# A nanobody against a MaoC-like domain-containing protein

A lone tryptophan, set in a helix beside two aspartates, marked the site where a nanobody met this MaoC-like domain-containing protein from Motiliproteus. All structures and binding outcomes described here came from computation, and none was measured.

Target sequence: MNTEFCPLPDGARLWYWDDFAPGQCYQLGSYYLSKQEILEFGRHYDPLTIHTDEAGAKQTPLGGLCASGIQTIAVAQKLQIEQLFSKTAIVAGASMNNLKLRRPVWPDQSLSARIKIQRCYRMPTNPKHGMVEYQMWVLDQQGARVASFEIGIVLQCRPDAPTAVANSTSTN

Starting nanobody: QVQLQESGGGLVQAGGSLRLSCVASGRIDSSYVMVWFRQAPGKERKFVAAIGRSGPNYAESVKGRFTISRDNAKNTVHLQMNSLKPEDTAVYYCHSNDTETGEEYWGKGTQVTVSS

This is the structural model for those sequences.
């Protein structure tokens, strides 16, 4: 079944908080995650045997080398920045909630990501900023969810009045 | 508290047009994000179009065929649906999101049926 995705920003103009609405879905492309990247990340940031030693990993209950769950989050971050938020008036990340690491991420496969906007509201303490809260899913090549989590980010509100909204509704 | 009432649904042949309206019982203004969703039988509810302080935003499948607009003086949001296809058949729901409070409101829906 097709998800109703919205077009990503093309970079012609900066997107602001005002450009987001509940229900919008965005497909954030994919990233090939090599064995060598898994080993390097594990060695630096998550040095469990299952992330750093292929032969040793086969001797664990998990049964094979896999990516750190933290690396999976980092891939999702890379995809959402490259495809969407680098073209927005982003201020800062605010939250990450309800993280589920649902499946191992095996070497030498592509991960994809998509988001669904859940809530958009102005910051109570600064009306020039707004919160966008959204669901993130990271999928493997078979379309299975490997991770899911909720994100809140803060964006600048558009400094001027919104771009023209057609006032043609009076013609009915 | 805002109550939303959709109208304008009906049966139409493929290629035809319909105009949906959503009237709010309370004042809505530019601080509200107004959204049309649709739900086909046995499917989850899906985003169609939204309008807030920015200009309109559309799902890819309807861009170029549907136009969302609002008339704040009349507390009304419209969805002009052109070049309708059988896959547009669904119940269409109006949704209001108050961006100052986070409160959400839903209409009861209006049926759109597109025959081939």
């Amino acid at each position: 079944m097709n998800t109703e995705f919205c077009p990503l920003p093309d970079g012609a103009r900066l997107w602001y908080w005002d450009d987001f609405a509940p229900g919008q879905c965005y497909q954030l492309g994919s990233y090939y995650l090599s064995k060598q990247e898994i080993l390097e990340f594990g060695r630096h940031y998550d040095p469990l045997t299952i992330h750093t030693d292929e032969a040793g990993a086969k001797q664990t209950p998990l049964g094979g080398l896999c990516a750190s769950g933290i690396q999976t989050i980092a891939v999702a971050q890379k995809l959402q920045i490259e495809q969407l938020f680098s073209k927005t008036a982003i201020v800062a990340g605010a939250s990450m909630n309800n993280l589920k690491l649902r499946r191992p991420v095996w070497p030498d496969q592509s991960l994809s990501a998509r988001i669904k906007i859940q809530r958009c509201y102005r910051m109570p303490t600064n009306p020039k900023h707004g919160m966008v809260e959204y669901q993130m899913w990271v999928l493997d090549q078979q379309g299975a969810r490997v991770a899911s989590f909720e994100i809140g980010i803060v964006l600048q509100c558009r400094p001027d009045a919104p771009t023209a909204v057609a006032n043609s509704t009076s013609t009915n | 508290q805002v109550q939303l009432q959709e109208s304008g649904g009906g049966l139409v042949q493929a290629g035809g047009s319909l105009r949906l309206s959503c009237v709010a019982s309370g004042r809505i203004d530019s601080s509200y994000v107004m959204v049309w969703f649709r739900q086909a039988p046995g499917k989850e509810r899906k985003f169609v179009a939204a309008i807030g302080r920015s200009g309109p935003n559309y799902a890819e499948s309807v861009k170029g065929r549907f136009t969302i607009s609002r008339d704040n003086a009349k507390n009304t949001v419209h969805l002009q649906m052109n070049s309708l296809k059988p896959e547009d058949t669904a119940v269409y729901y109006c949704h209001s999101n108050d961006t100052e409070t986070g409160e959400e409101y839903w209409g009861k829906g209006t049926q759109v049926t597109v025959s081939s």

Residues are numbered sequentially along each chain, without an antibody numbering scheme. In the starting model, the binder's CDR2 faced target D18 and D19, its CDR3 lay by target W17, C120 and R122, and its framework met the target's N-terminal loop. Each design was compared with the parent sequence, meaning the best one up to that point.

1. D98N removed a charge from a binder CDR3 residue that had no lasting contact with the target. With it in the sequence, predicted affinity was essentially unchanged. The asparagine found no partner either, suggesting that the charge mattered little here. The parent sequence was kept.

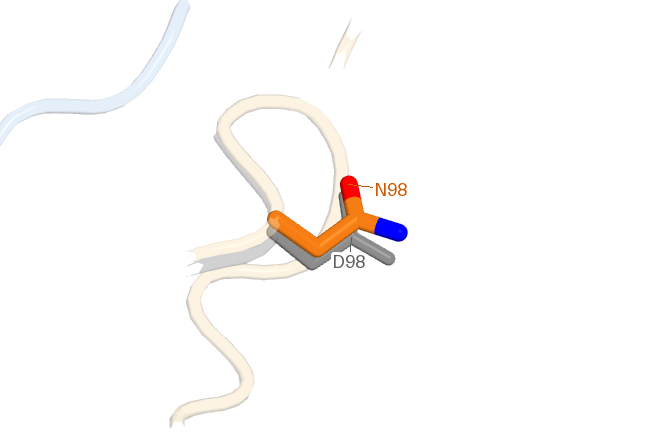
D98N, with no target residue near enough to draw; close-ups show the old side chain in gray, the new in orange and target residues in blue. Dashes in these pictures mark polar contacts in a single prediction; the text follows the consensus of the predictions, so the two can differ.

2. T99G removed a CDR3 side chain that rested against target W17, at a position whose backbone hydrogen-bonded to that of target R122. Given this mutation, the binder was predicted to bind worse, and it was dropped. The complex could not be modelled reliably. Glycine may have left the backbone too flexible for that pairing.

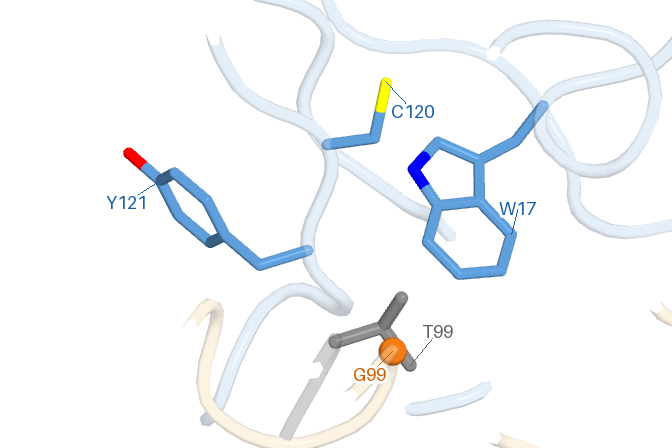
T99G beside target W17, C120 and Y121.

3. A59V enlarged a CDR2 residue that only grazed target E4, F5 and C6. This variant was predicted to bind more tightly and became the parent sequence. The valine settled against target E4, and the binder moved on the target. Its additional methyl groups probably filled space that alanine had left open.

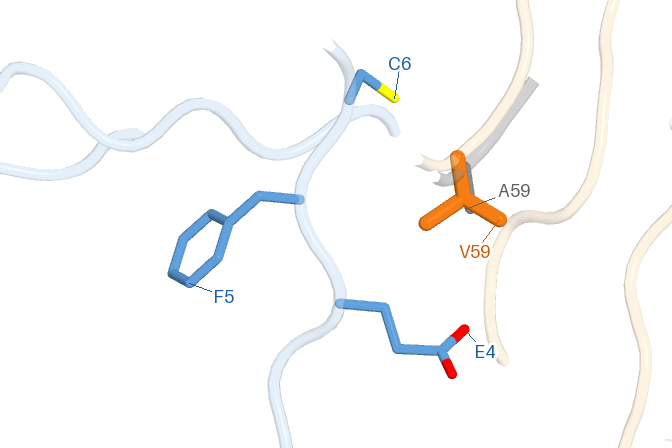
A59V beside target E4, F5 and C6.

4. S31R placed a long, positive side chain in CDR1, where serine had made no persistent contact. Once it was made, the modelled interaction was greatly strengthened. The arginine had no regular partner either, so direct contacts did not explain the gain. S31R joined A59V in the parent sequence.

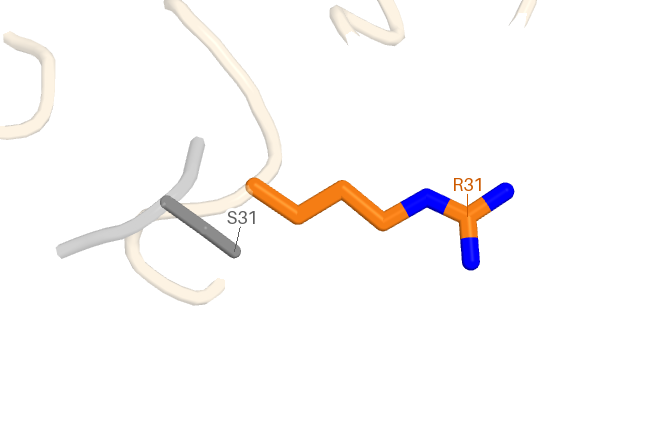
S31R, with no target residue close enough to draw.

5. G55L added a side chain at a CDR2 glycine that did not engage the target. Predicted binding stayed about level. The leucine merely brushed target R13, apparently too lightly to matter, and was not carried forward.

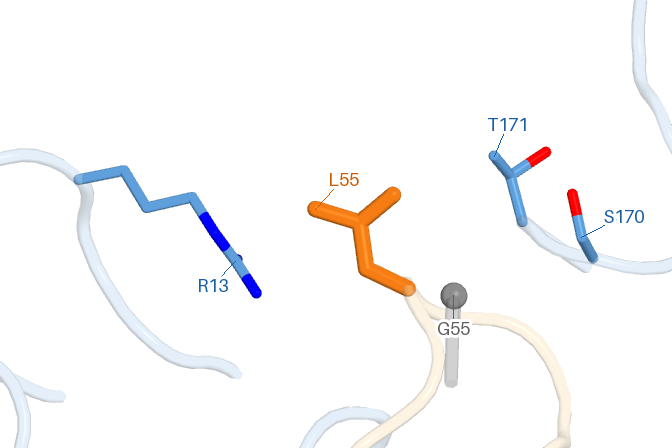
G55L near target R13, S170 and T171.

6. G102W put the largest side chain at a CDR3 glycine that skimmed target R119 and Y121. With tryptophan there, predicted affinity was far lower, and glycine was retained. No dependable arrangement of the complex emerged. The loop may have lacked room for the ring, or needed a backbone shape that glycine permits.

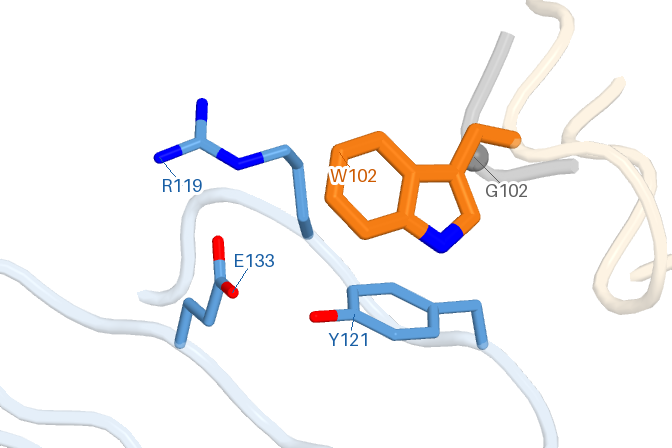
G102W near target R119, Y121 and E133.

7. R53K exchanged one positive residue for another in CDR2. The arginine lay against target D18, formed salt bridges with D18 and D160, and hydrogen-bonded to the target backbone at R158, despite the like charge of target R122 nearby. With lysine, the binder was expected to bind worse, so arginine stayed. Lysine still touched D18 and sat near R122, but lost both salt bridges and the hydrogen bond. Arginine's broad guanidinium group probably reached several partners in a way that a single amine could not.

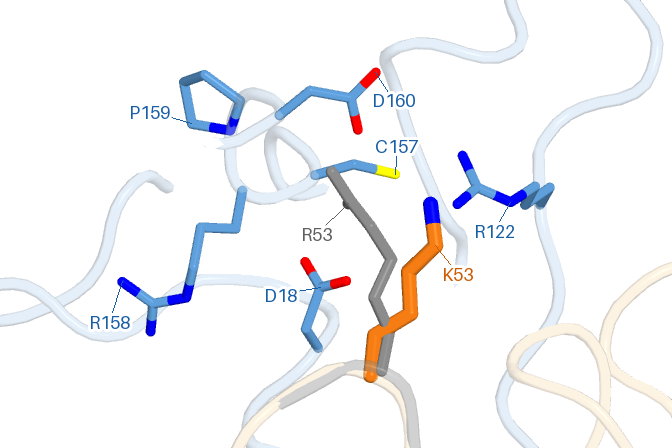
R53K among target D18, R122, R158 and D160.

8. V59A restored the original alanine where the parent's valine pressed against target E4 and F5. The variant was predicted to bind more loosely and was set aside. Alanine again made only glancing contact with target E4, F5 and C6, supporting the inference that valine's fit mattered even with binder R31 present.

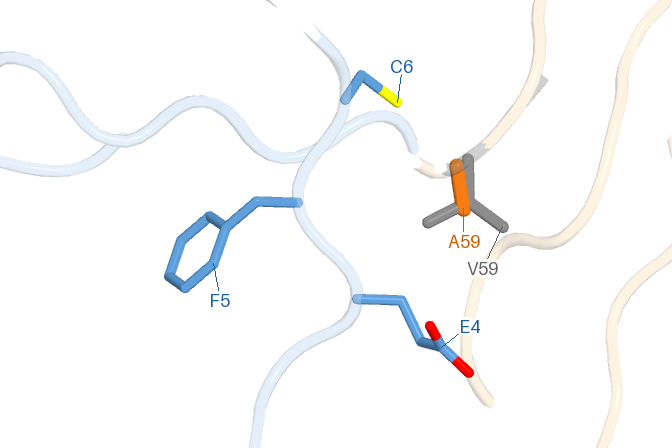
V59A beside target E4, F5 and C6.

9. E100P altered a CDR3 glutamate that had formed a salt bridge with target R122 in the starting design but had no stable partner in the parent sequence. The predicted interaction was severely undermined, and the mutation was discarded. Proline only grazed R122. Contacts alone did not account for the loss, though the rigid ring may have distorted the backbone next to binder T99.

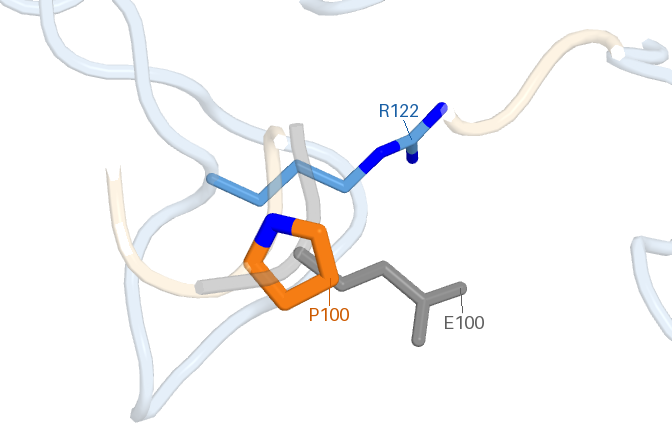
E100P near target R122, with the old binder laid onto the new pose.

10. R53V put a short hydrophobic residue in place of the arginine that linked target D18, D160 and R158. Predicted binding fell sharply, and the parent sequence stood. Valine touched D18 but made none of the polar links, which probably explained the fall. Binder S54 gained a hydrogen bond to the backbone of target D18 while losing its contact with target D19.

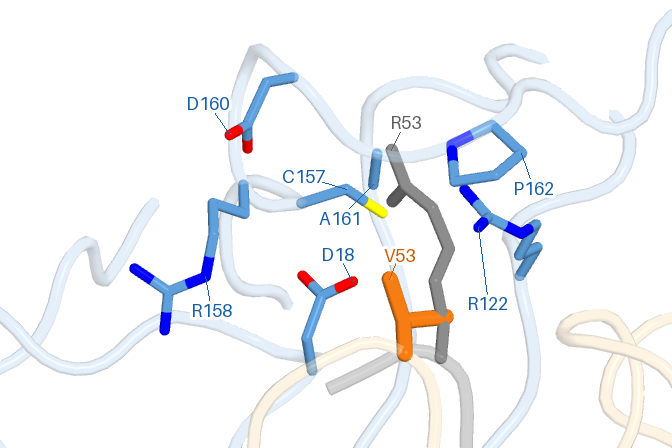
R53V among target D18, R122, R158 and D160.

11. T99S took a methyl group from the threonine that met target W17 and the backbone of target R122. With serine in place, predicted affinity was lower, so threonine remained. Both contacts survived and binder E100 gained a salt bridge with R122, but binder R53 lost its hydrogen bond to the backbone of target R158. Threonine's branching may have helped hold the loop in a favorable shape.

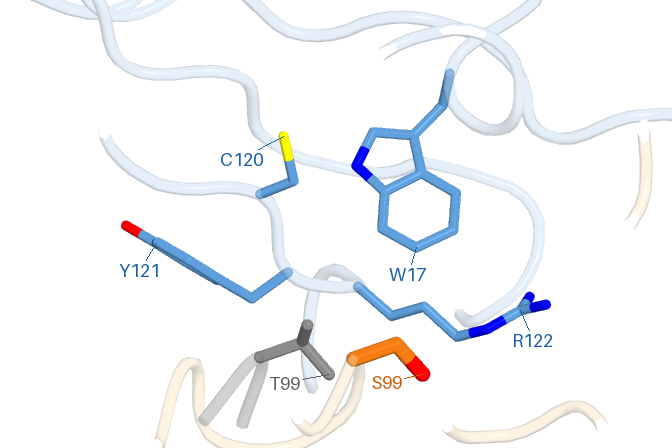
T99S beside target W17, C120, Y121 and R122.

12. E104Y replaced a CDR3 glutamate that lightly touched target Q118 and R119. Given tyrosine, the binder was predicted to bind less well, and the mutation was not kept. The ring made no lasting contact. A loose attraction between the glutamate and the positive R119 may have been lost.

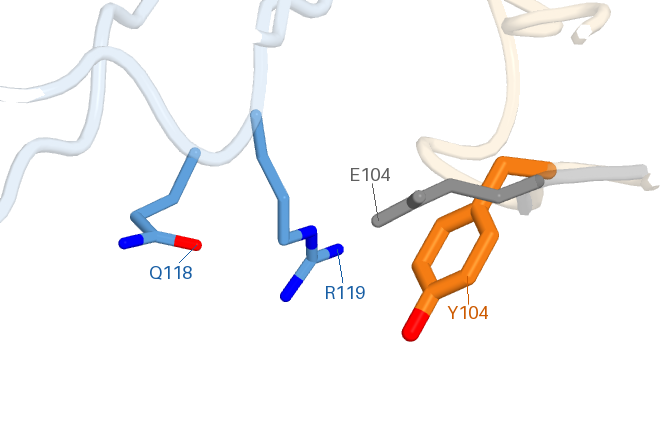
E104Y near target Q118 and R119.

13. R53I offered a hydrophobic side chain larger than valine where arginine bonded to target D18, D160 and R158. The variant was predicted to bind far more loosely and was rejected. Isoleucine kept only the contact with D18, the binder changed position, and binder S54 came away from target D19. Nonpolar bulk apparently could not replace the salt bridges.

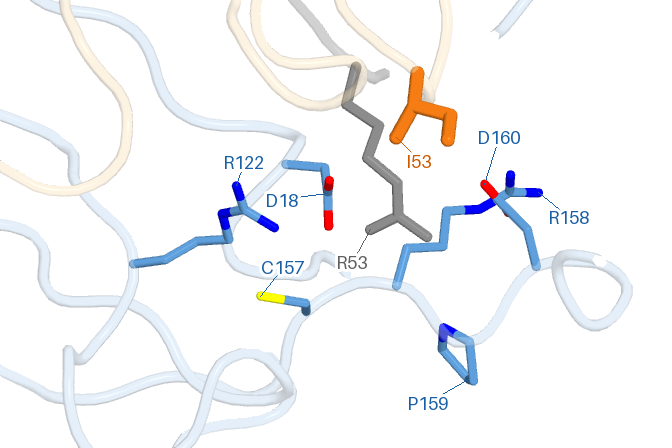
R53I among target D18, R122, R158 and D160.

14. T99L lengthened the side chain next to target W17, at the position paired with the backbone of target R122. The modelled interaction was weakened, leaving the parent sequence in place. Leucine preserved both contacts and also reached target C120, while binder E100 formed a salt bridge with R122. These additions did not explain the loss. Like glycine and serine, however, leucine lacks threonine's branch at the beta carbon, which may have steadied an extended backbone.

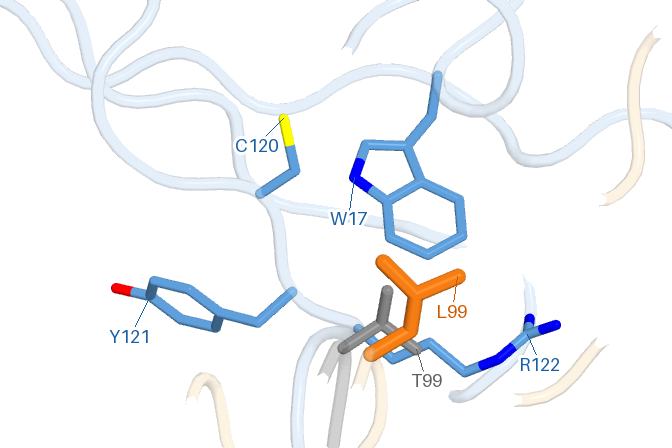
T99L beside target W17, C120, Y121 and R122.

15. R53E reversed the charge of the residue that bridged target D18 and D160 and lay close to target R122. Predicted binding went down steeply, and arginine was retained. The model gave no trustworthy placement of the binder. Repulsion from the two aspartates probably outweighed any attraction to R122.

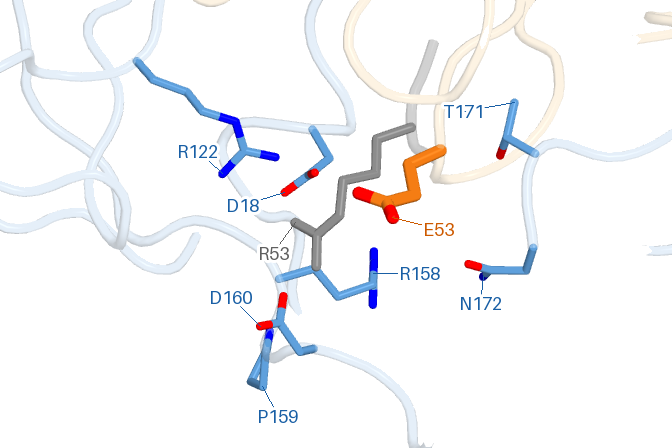
R53E among target D18, R122, R158 and D160.

16. N97Y enlarged a CDR3 residue that lay against target P22 and hydrogen-bonded to the backbone of target C120. With tyrosine, computed affinity was lower, and the mutation was dropped. Both contacts persisted and the residue now also leaned on C120, but the binder was displaced. Accommodating the ring may have compromised the fit elsewhere.

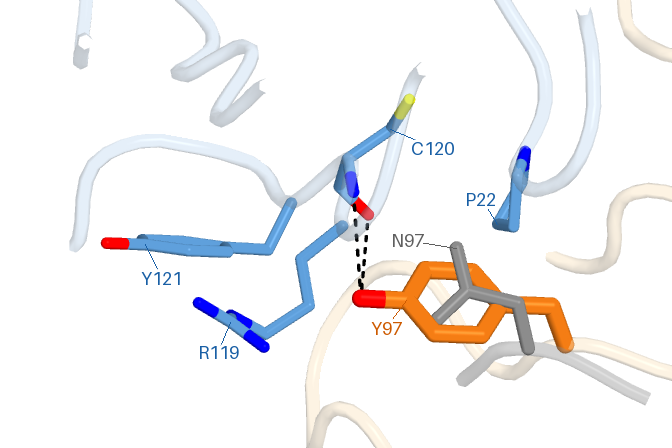
N97Y beside target P22, R119, C120 and Y121.

17. V59Y introduced an aromatic ring where valine nestled against target E4 and F5. The binder was expected to bind much worse, so valine stayed. No convincing model of the complex was obtained, and the ring was plausibly too large for the space.

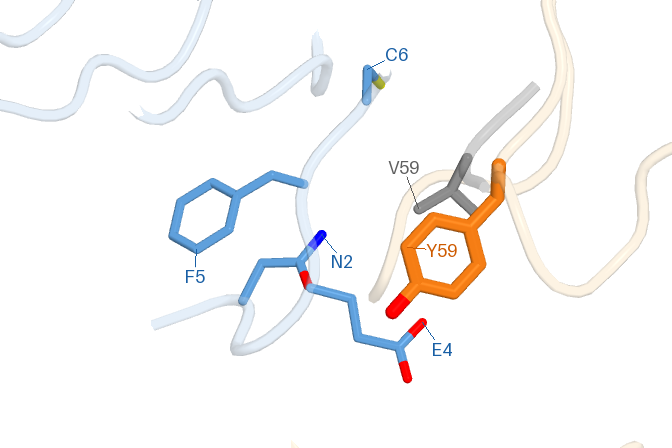
V59Y near target N2, E4, F5 and C6.

18. V59F placed a ring without the hydroxyl at the same valine beside target E4 and F5. This variant was predicted to bind much more loosely and was not adopted. Its placement was again uncertain. That both aromatics behaved alike pointed to bulk, more than the hydroxyl, as the likely obstacle.

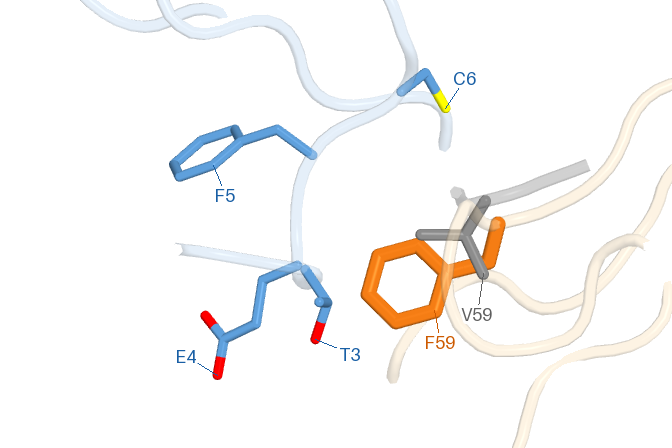
V59F near target T3, E4, F5 and C6.

The best design overall was S31R/A59V, from design 4. It was predicted to bind far better than the starting nanobody, with moderate confidence in the modelled interface.

Final sequence: QVQLQESGGGLVQAGGSLRLSCVASGRIDSRYVMVWFRQAPGKERKFVAAIGRSGPNYVESVKGRFTISRDNAKNTVHLQMNSLKPEDTAVYYCHSNDTETGEEYWGKGTQVTVSS

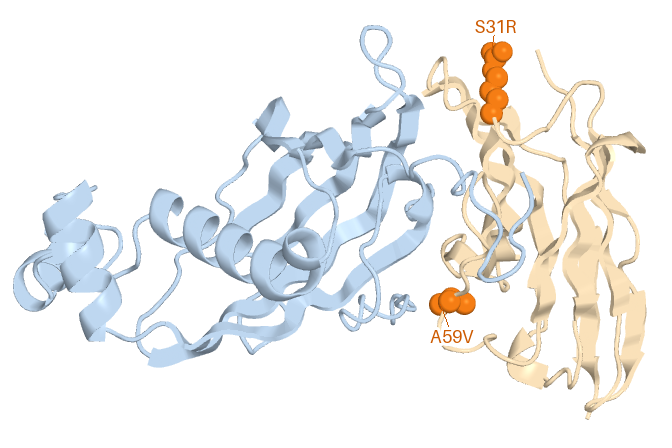
The final complex, with the target in pale blue, the binder in pale orange and the side chains that differ from the start as orange spheres.

For this target, the predictions favored arginine at binder position 53, where it joined target D18, D160 and the backbone of R158. They favored a compact, branched valine at 59 against target E4 and F5, threonine at 99 beside target W17 and R122, and asparagine at 97 by target P22 and C120. Arginine at binder position 31 was strongly favored, for no reason visible in the contacts.

The rest of the modelled interface went untested. Binder R38, K46, E60 and S61 made polar links to the target's N-terminal loop, binder V33, F37 and F47 covered target A21, G23, Q24 and C6, and binder S54 and N57 met target D18 and D19.

The predictions argued most strongly against hydrophobic or acidic residues at binder position 53, aromatic rings at 59, proline at 100 and tryptophan at 102. They also disfavored lysine at 53, tyrosine at 97 or 104, and every replacement tried at 99, even when it added contacts.